Design review of an antibody Fv against the ribonuclease P protein component

The target is the protein component of ribonuclease P, the enzyme that trims the 5′ end of precursor tRNA, from Thermoanaerobacter pseudethanolicus. Its site spans a stretch of strands and loops and a neighbouring helical region, with several lysines and an arginine set among nonpolar patches.

Target sequence: MRRKIVKIKKSYEFKKVYSNGKSVANQFVVMYYMENNLGFNRVGYSVSKKIGKSVVRNRVRRLLHESFRLLDIEIKTGFDIIFVARGKIVEADFHTLKNSMRKLIMKTPLYAGNEK

Starting Fv: VH: EVQLVESGGGLVQPGGSLRLSCAASGFTFSSSDMNWVRQAPGKGLEWVGEIIKWRKYVTTHYAESVKGRFTISRDDSKNSLYLQMNSLKTEDTAVYYCARGGSGANGSGEDYYGMDPWGQGTTVTVSS VL: DIVMTQTPLSLSVTPGQPASISCKSSQSQVDGGDGIIYNWVLQKPGQSPQRLIYETSNRSSGVPDRFSGSGSGTDFTLKISRVEAEDVGVYYCMQRDIVNTFGQGTKLEIK

In silico complex, binder last:
């Protein structure tokens, strides 16, 4: 199933999630999440200049977006979610990053399969 | 000073139940994830489970050896973590530690990645 | 089940000499193993465990700089550049994933 993506665009919205949300990390990403009360999810990607030059950063953004879009798990609705790239992400291919992102979400209350 | 103090250990027969408590102080308990870890006599550390919380949203994860028998809960108004242990077996005999896991945006990055600090432990003996 | 294998299980070191402990995870790299966070924990005799290294290589507050961690993929190493008497105890590696797993421990003793 393809996941519809609504992106977080404004700088202050990123800052709100960083300041008030919860985070979890692996070696590739830090994932922040926070309830947004919109009835749907929004996603943001943060790839700093420390990751590399423009070509590398664009590749990393594409990997993050495609990995999230094609996740095969159910995520609770109503959250703003931000993935912050970490340096080791340049070593990840799509399959590795997608699997690591899936595991990261499943550890958190974002995973819809935890509800009973 | 940050402190975790476990209590509720004791002697119990196989098949019995016991509830452990962990009292927290010196940090924002309500924003912290928490863990239970045990150590059988003369053996190494074994992770028992965790409780991850953000506001009203809670998830728990358990080691396979205790899944279905143990339940982790918390009461943020009392800064307390609990471990309900049912259907106890002799192999559950151990010292039980609580440990602070990660904290959200309010904690240092250091706290996020590991179990620090740990409590002093409480001893559970499951024997006939 | 994920297994964390430590080598050696016991280590006897002359004071002032270096020590090295290896840890391997059974986690497949294809299943996201490269993304797993690794910690080192020390339990001194008669004490509760304490975190030593987090995220492979970062020392916890108050941990001397003679301790260092390194590794990649599923292979991780803890090194002590000069062992001191206060370093005796059992060292555990730990992975943090959906479930958490400790290695079996390495007992460090002074010769």
């Amino acid at each position: 199933m393809r996941r519809k993506i609504v992106k977080i665009k404004k700088s202050y919205e990123f800052k709100k999630v960083y300041s008030n949300g919860k985070s979890v990390a692996n070696q590739f990403v830090v994932m922040y999440y926070m309830e947004n009360n919109l009835g749907f999810n929004r996603v943001g990607y943060s790839v700093s200049k420390k990751i590399g030059k423009s070509v590398v950063r664009n590749r990393v953004r594409r990997l993050l977006h495609e990995s999230f879009r094609l996740l095969d798990i159910e995520i609770k609705t109503g959250f703003d979610i931000i993935f912050v790239a970490r340096g080791k992400i340049v070593e990840a291919d799509f399959h590795t990053l997608k699997n690591s992102m899936r595991k990261l979400i499943m550890k958190t209350p974002l995973y819809a399969g935890n509800e009973k | 000073e940050v402190q975790l103090v476990e209590s509720g250990g004791g002697l119990v027969q196989p098949g019995g139940s016991l509830r452990l408590s962990c009292a927290a102080s010196g940090f924002t308990f309500s924003s912290s994830d928490m863990n239970w870890v045990r150590q059988a006599p003369g053996k190494g550390l074994e992770w028992v489970g965790e409780i991850i919380k953000w506001r009203k949203y809670v998830t728990t994860h358990y080691a396979e050896s205790v899944k279905g028998r143990f339940t982790i809960s918390r009461d943020d108004s009392k800064n307390s973590l609990y471990l309900q242990m049912n259907s106890l077996k002799t192999e559950d005999t151990a010292v039980y530690y609580c440990a602070r896991g990660g904290s959200g945006a309010n904690g240092s990055g250091e706290d996020y990645y590991g179990m620090d600090p740990w409590g002093q432990g409480t001893t559970v003996t499951v024997s006939s | 089940d994920i297994v964390m294998t430590q080598t050696p299980l016991s280590l006897s070191v002359t004071p002032g000499q270096p020590a090295s402990i290896s840890c391997k995870s059974s986690q497949s790299q294809v299943d996201g193993g490269d993304g797993i966070i690794y910690n080192w924990v020390l339990q001194k005799p008669g004490q509760s465990p304490q975190r030593l290294i987090y995220e492979t290589s970062n020392r916890s507050s108050g941990v001397p700089d003679r301790f260092s961690g390194s590794g990649s993929g599923t292979d991780f190493t803890l090194k002590i550049s000069r062992v001191e008497a206060e370093d005796v105890g059992v060292y555990y590696c730990m992975q943090r994933d959906i479930v958490n797993t400790f290695g079996q421990g390495t007992k460090l003793e002074i010769k």

The structures and their effects on binding are all computed rather than measured, and may be mistaken. Numbering is sequential along each chain, without an antibody scheme. Binder residues are labelled VH or VL, and unlabelled residues belong to the target. Each variant is made from the template, meaning the best design so far.

1. Once VH D33Y, W54L and Y112Q and VL G35V are introduced, the Fv is predicted to bind more loosely. VH Asp33 in CDR-H1 trades its Lys22 salt bridge for tyrosine contacts with Val24 and Lys107. In CDR-H2, leucine loses the tryptophan's packing against Gly21, Met34 and Glu35, though it reaches Pro109. VH Gln112 leaves Ala25 for Ser23, VL Val35 replaces a backbone hydrogen bond to Gln27 with packing, and the pose shifts. The lost charge pair and ring surface probably outweigh the gains, and the starting design remains the template.

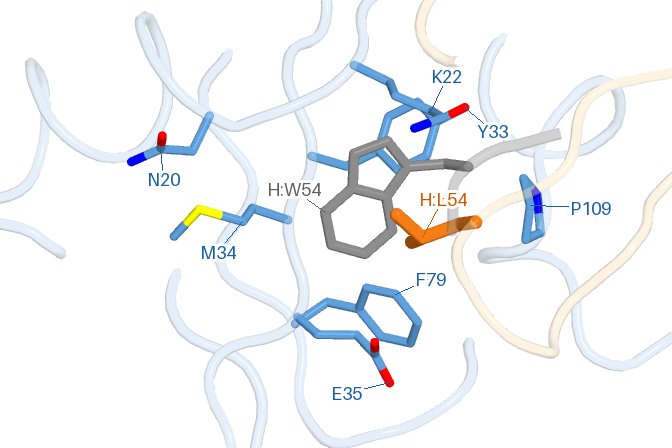
VH W54L is shown with the old side chain in gray, the new in orange and target residues, including Lys22, Tyr33 and Phe79, in blue. Only one of the repeated predictions is pictured each time, with dashes for its possible hydrogen bonds; the text goes by what most predictions agree on, which may be fewer bonds.

2. With VH D111V and Y113F in place, the Fv is expected to bind better. Neither CDR-H3 position had a steady contact before. Now VH Val111 rests against Arg86, and VH Phe113 against Ala25, Asn26 and Arg86, while VH Ser103 gains a hydrogen bond to the Ala25 backbone. Nonpolar groups seem to suit this patch, since an arginine offers a long side chain for packing as well as a charge. Both mutations enter the template.

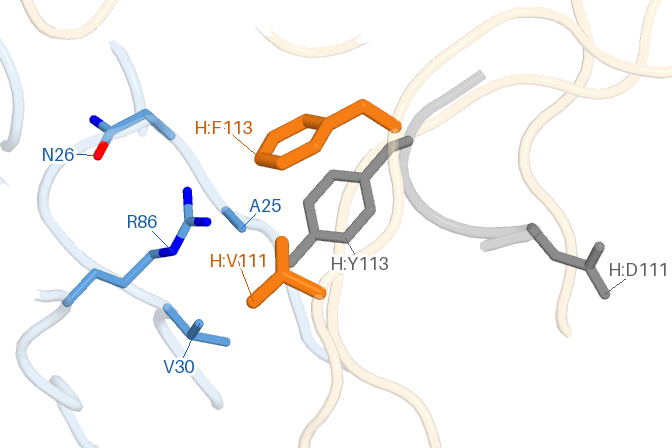
VH D111V and Y113F are shown beside target Ala25, Asn26, Val30 and Arg86.

3. For VL G33S, I37T, E55R and I98W, the prediction is strongly unfavorable. No reliable complex emerges, so only the old contacts offer clues. VL Glu55 paired with Arg86, which an arginine would probably repel, and tryptophan may be too bulky where VL Ile98 met Lys103 and Met106. The CDR-L1 mutations alter packing at Asn26 and Gln27 and a marginal contact with Thr96. The template stands.

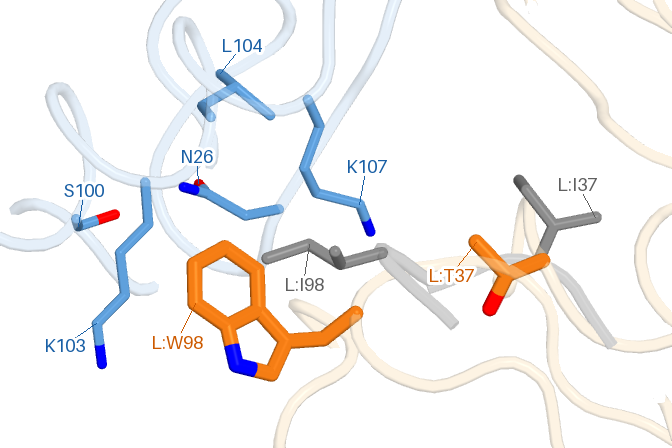
VL I98W and I37T are shown near target Asn26, Lys103 and Lys107, with the old binder laid onto the new pose.

4. Once VH A105V and VL Q29D are made, modelled binding is slightly tighter. VH Val105 in CDR-H3 keeps the alanine's backbone hydrogen bond to Ser23 and adds packing against Ser23, Val30 and Tyr32. VL position 29 has no steady contact in either form, so the valine's extra nonpolar surface is the likelier cause. Both are carried forward.

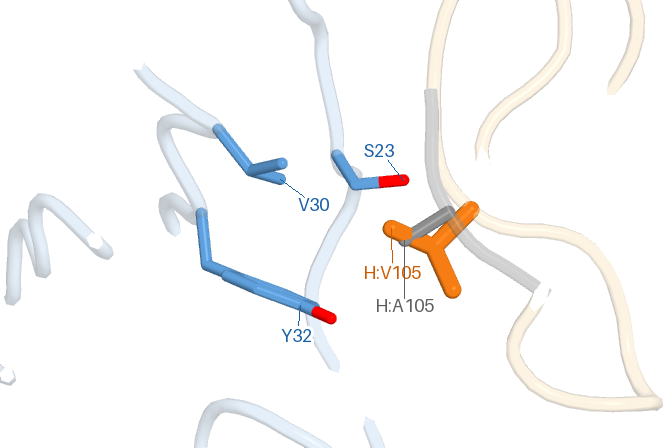
VH A105V is shown with target Ser23, Val30 and Tyr32.

5. With VH F113H and VL D34M in place, the Fv is expected to bind worse. Histidine keeps the phenylalanine's contact with Ala25 but loses Asn26, and VH Ser103 lets go of Ala25. In CDR-L1, VL Met34 lies against Lys103, whereas aspartate lay against Asn99. A smaller, more polar ring may support CDR-H3 less well. Neither mutation is kept.

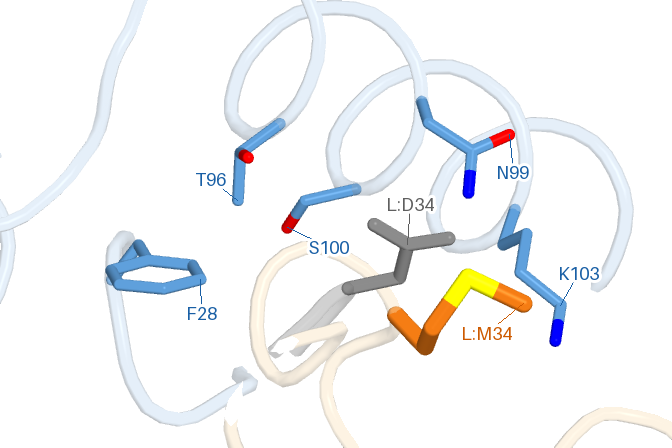
VL D34M is shown among target residues including Phe28, Asn99 and Lys103.

6. For VH Y112I and VL N100Y, the computed effect is strongly unfavorable. Neither position holds a steady target contact before or after. Elsewhere, CDR-H2 loses contacts with Lys22, Lys76 and Lys107 while others form, so the contacts do not readily explain so large a drop. The template is unchanged.

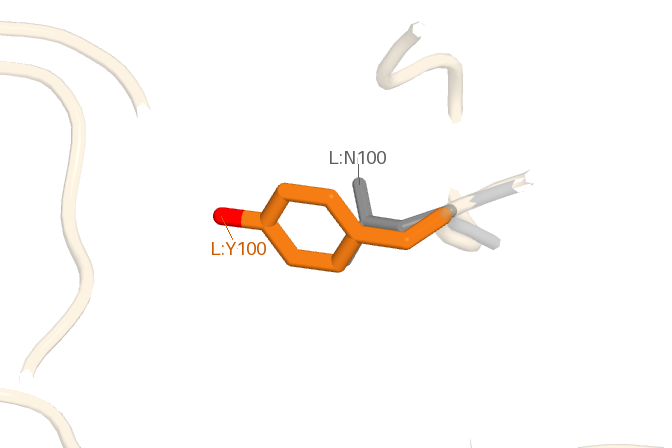
VL N100Y is shown with no target residue close enough to draw.

7. Once VH I52Q, W54L and Y57N and VL D34H are introduced, predicted binding is far looser. The Fv cannot be placed with confidence. In the template, VH Ile52 meets Lys107, VH Trp54 covers Asn20 to Lys22 and Tyr33, and VH Tyr57 hydrogen-bonds to Glu35 while touching Lys76, Phe79 and Pro109. Stripping so much nonpolar surface from CDR-H2 is a likely cause, although the VL mutation beside Asn99 may contribute. All are dropped.

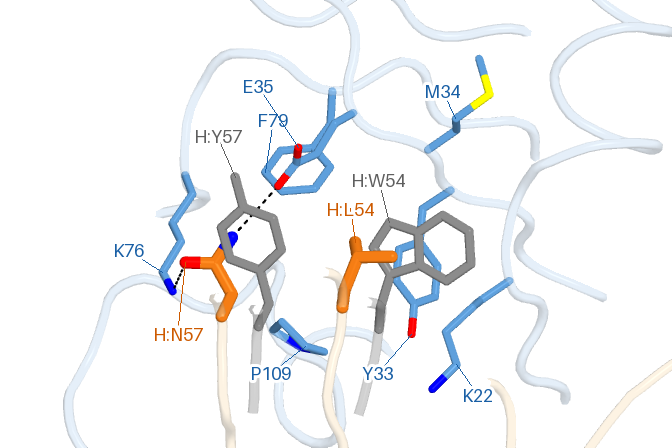
VH W54L and Y57N are shown with target residues including Lys22, Tyr33, Glu35 and Phe79.

8. With VL S60A and V99Y in place, the Fv is expected to bind about the same. Neither original residue engages the target steadily. The alanine does not either, and the tyrosine only grazes Lys107, which fits a peripheral role for both. The template stays.

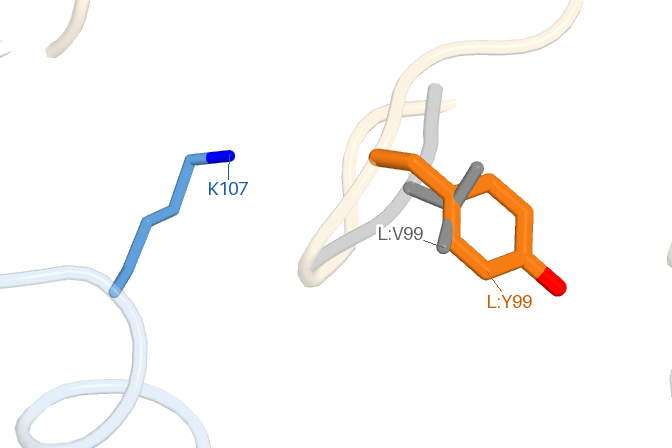
VL V99Y is shown with target Lys107.

9. For VH D33N and N106G, the prediction is strongly unfavorable, and no dependable pose is found. Asparagine resembles VH Asp33 in shape but lacks the charge for its Lys22 salt bridge. VH Asn106 had no steady contact, yet glycine could make CDR-H3 floppier. Either might be responsible, and neither is kept.

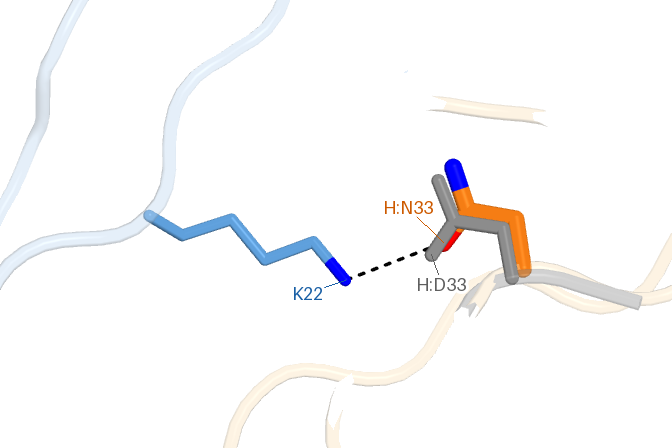
VH D33N is shown with target Lys22.

10. Once VH S103I and F113W are made, modelled binding is looser. Isoleucine still packs against Ala25 and bonds to it through the backbone, though it has no hydroxyl to offer. Tryptophan loses the phenylalanine's hold on Ala25 and Asn26, suggesting that the larger ring does not fit there. The template is retained.

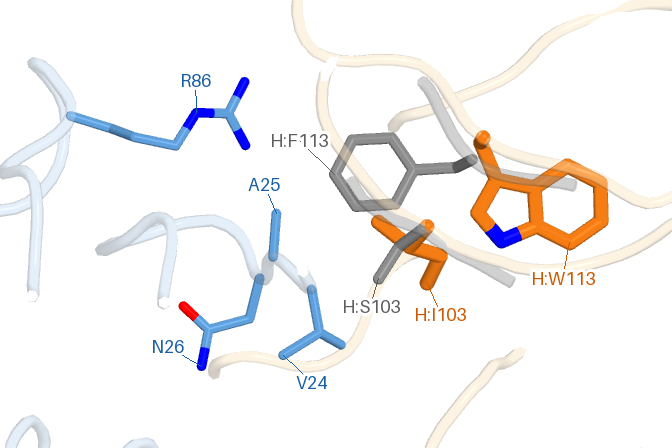
VH S103I and F113W are shown with target Val24, Ala25, Asn26 and Arg86.

11. With VH G104N and VL I36Y in place, the Fv is expected to bind far worse. VH Gly104 skimmed Ser23 to Ala25, and asparagine instead brushes Lys22 and Ser23. VL Tyr36 turns a faint Gln27 contact into a backbone hydrogen bond, but CDR-H2 loses contacts with Lys22, Lys76 and Thr108. Glycine may permit a CDR-H3 shape that larger residues disturb. The variant is set aside.

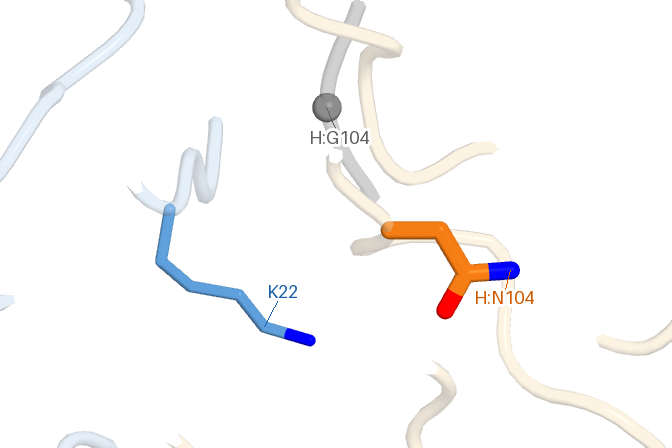
VH G104N is shown near target Lys22, with the old binder laid onto the new pose.

12. For VH V105P and V111D, the computed effect is strongly unfavorable. Proline, which restricts the backbone and has no amide hydrogen, loses the Ser23 hydrogen bond and the packing on Ser23, Val30 and Tyr32. Aspartate gives up the valine's contact with Arg86 and forms no salt bridge in return. Both losses probably matter, and the template keeps its valines.

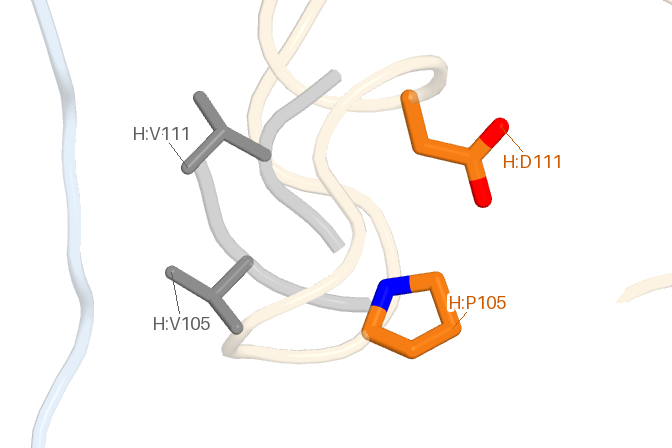
VH V105P and V111D are shown with the old binder laid onto the new pose and no target residue within drawing range.

13. Once VH K53W and Y57H are introduced, the Fv is predicted to bind much as before. VH position 53 bonds to Lys22 through its backbone, which tryptophan also supplies. Histidine preserves the tyrosine's Glu35 hydrogen bond and its packing on Glu35, Phe79 and Pro109, missing only Lys76. A polar ring appears sufficient here, but the template does not change.

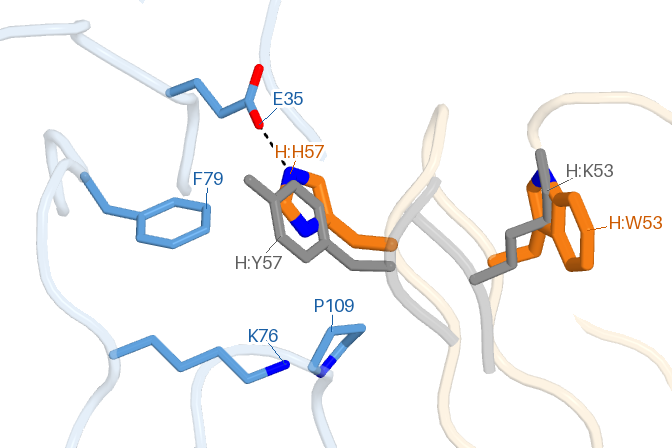
VH K53W and Y57H are shown with target Glu35, Lys76, Phe79 and Pro109.

14. With VH R55K and VL R96E, V99Y and N100Y in place, the Fv is expected to bind better. VL Arg96 in CDR-L3 held a positive charge near Lys107, and glutamate removes it without making a steady contact itself. VL Tyr100 now hydrogen-bonds to Lys107, which the asparagine did not. VH Lys55 gives up faint contacts with Asn20 and Glu35, and VL position 99 remains unengaged. Since VL N100Y made no such bond in variant 6, the tyrosine may help only once the arginine is gone. All four mutations join the template.

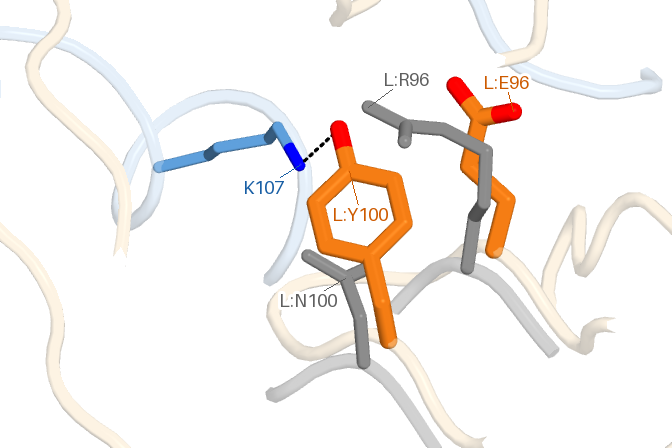
VL R96E and N100Y are shown with target Lys107.

15. For VH E50Y, W54E and S103E and VL D97M, the prediction is strongly unfavorable. The salt bridges from VH Glu50 to Lys107 and from VL Asp97 to Lys103 disappear, although both replacements still touch those lysines. VH Glu54 bonds to the Glu35 backbone but brings like charges together and loses Gly21 and Phe79, while VH Glu103 loses Ala25. Poorer charge matching is a plausible explanation. None is carried forward.

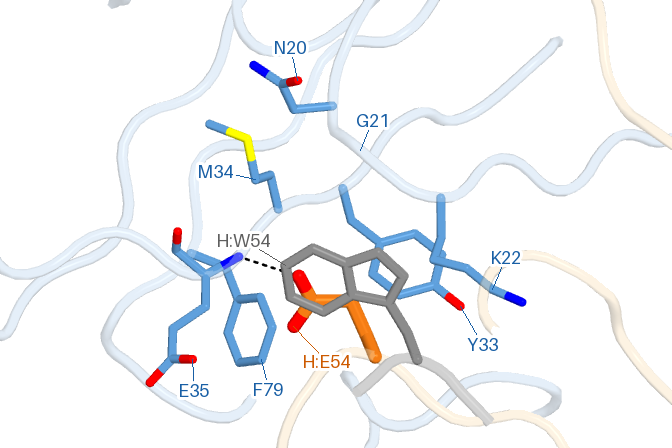
VH W54E is shown among target residues including Lys22, Tyr33, Met34 and Glu35.

16. Once VH W54T, V105N and F113Y and VL I98D are made, predicted binding is far looser, with no trustworthy pose. Each puts a more polar residue at a packing position: VH Trp54 by Tyr33 and Phe79, VH Val105 by Val30, VH Phe113 by Ala25, and VL Ile98 by Lys103. Burying polar groups without partners is costly, which may explain the result. The template stands.

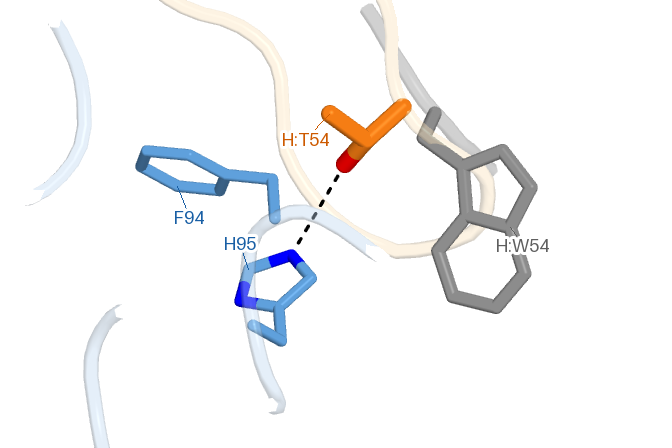
VH W54T is shown with target Phe94 and His95, with the old binder laid onto the new pose.

17. With VH K53Q, T59V, G104Y and V111W in place, the Fv is expected to bind far worse. VH Gln53 loses the backbone bond to Lys22, and VH Val59, lacking a hydroxyl, loses the Asn114 hydrogen bond along with packing on Thr108. VH Tyr104 has no steady contact where glycine skimmed the strand, and VH Trp111 leaves Arg86 for Ser23, Ala25 and Val30. The added bulk may rearrange CDR-H3. The variant is not kept.

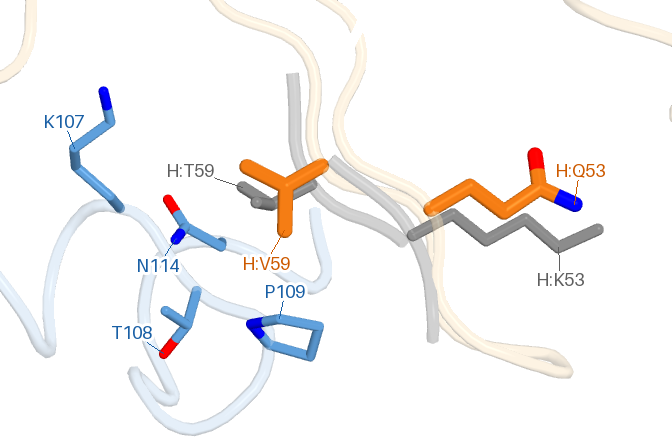
VH T59V and K53Q are shown with target Lys107, Thr108, Pro109 and Asn114.

The best design is variant 14, which is predicted to bind far better than the start and has a confidently modelled interface. It carries VH R55K, A105V, D111V and Y113F and VL Q29D, R96E, V99Y and N100Y.

Final Fv: VH: EVQLVESGGGLVQPGGSLRLSCAASGFTFSSSDMNWVRQAPGKGLEWVGEIIKWKKYVTTHYAESVKGRFTISRDDSKNSLYLQMNSLKTEDTAVYYCARGGSGVNGSGEVYFGMDPWGQGTTVTVSS VL: DIVMTQTPLSLSVTPGQPASISCKSSQSDVDGGDGIIYNWVLQKPGQSPQRLIYETSNRSSGVPDRFSGSGSGTDFTLKISRVEAEDVGVYYCMQEDIYYTFGQGTKLEIK

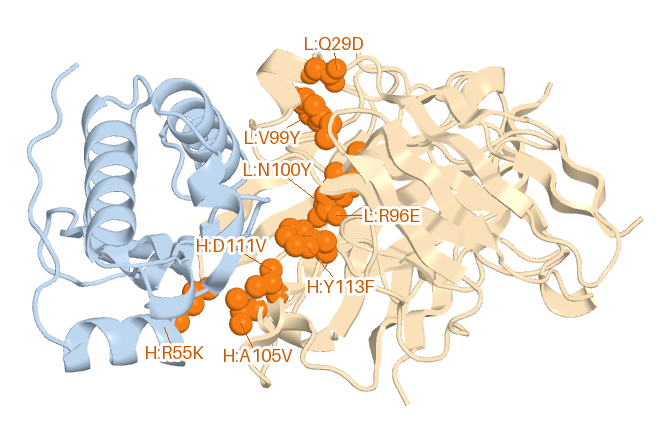
The whole final complex is shown with the target in pale blue, the binder in pale orange and side chains that differ from the start as orange spheres.

The predictions favor acidic partners for the target's basic residues: VH Asp33 for Lys22, VH Glu50 for Lys107, VL Glu55 for Arg86 and VL Asp97 for Lys103. Around Lys107 they also favor VL Tyr100 together with removal of the positive charge at VL position 96, while VH Ile52 and VL Ile98 supply nonpolar packing against Lys107 and Lys103 respectively.

In CDR-H2, the models prefer the broad ring of VH Trp54, a hydrogen-bonding ring such as tyrosine or histidine at VH position 57, and the hydroxyl of VH Thr59. In CDR-H3, they prefer small residues at VH Ser103 and VH Gly104, followed by moderately sized nonpolar ones at VH Val105, VH Val111 and VH Phe113.

Because every variant combines mutations, these preferences for single positions are inferences. With that limit, the predictions argue against removing the salt-bridging acids, shrinking VH Trp54, enlarging VH Gly104, or making the CDR-H3 packing residues bulkier or more polar.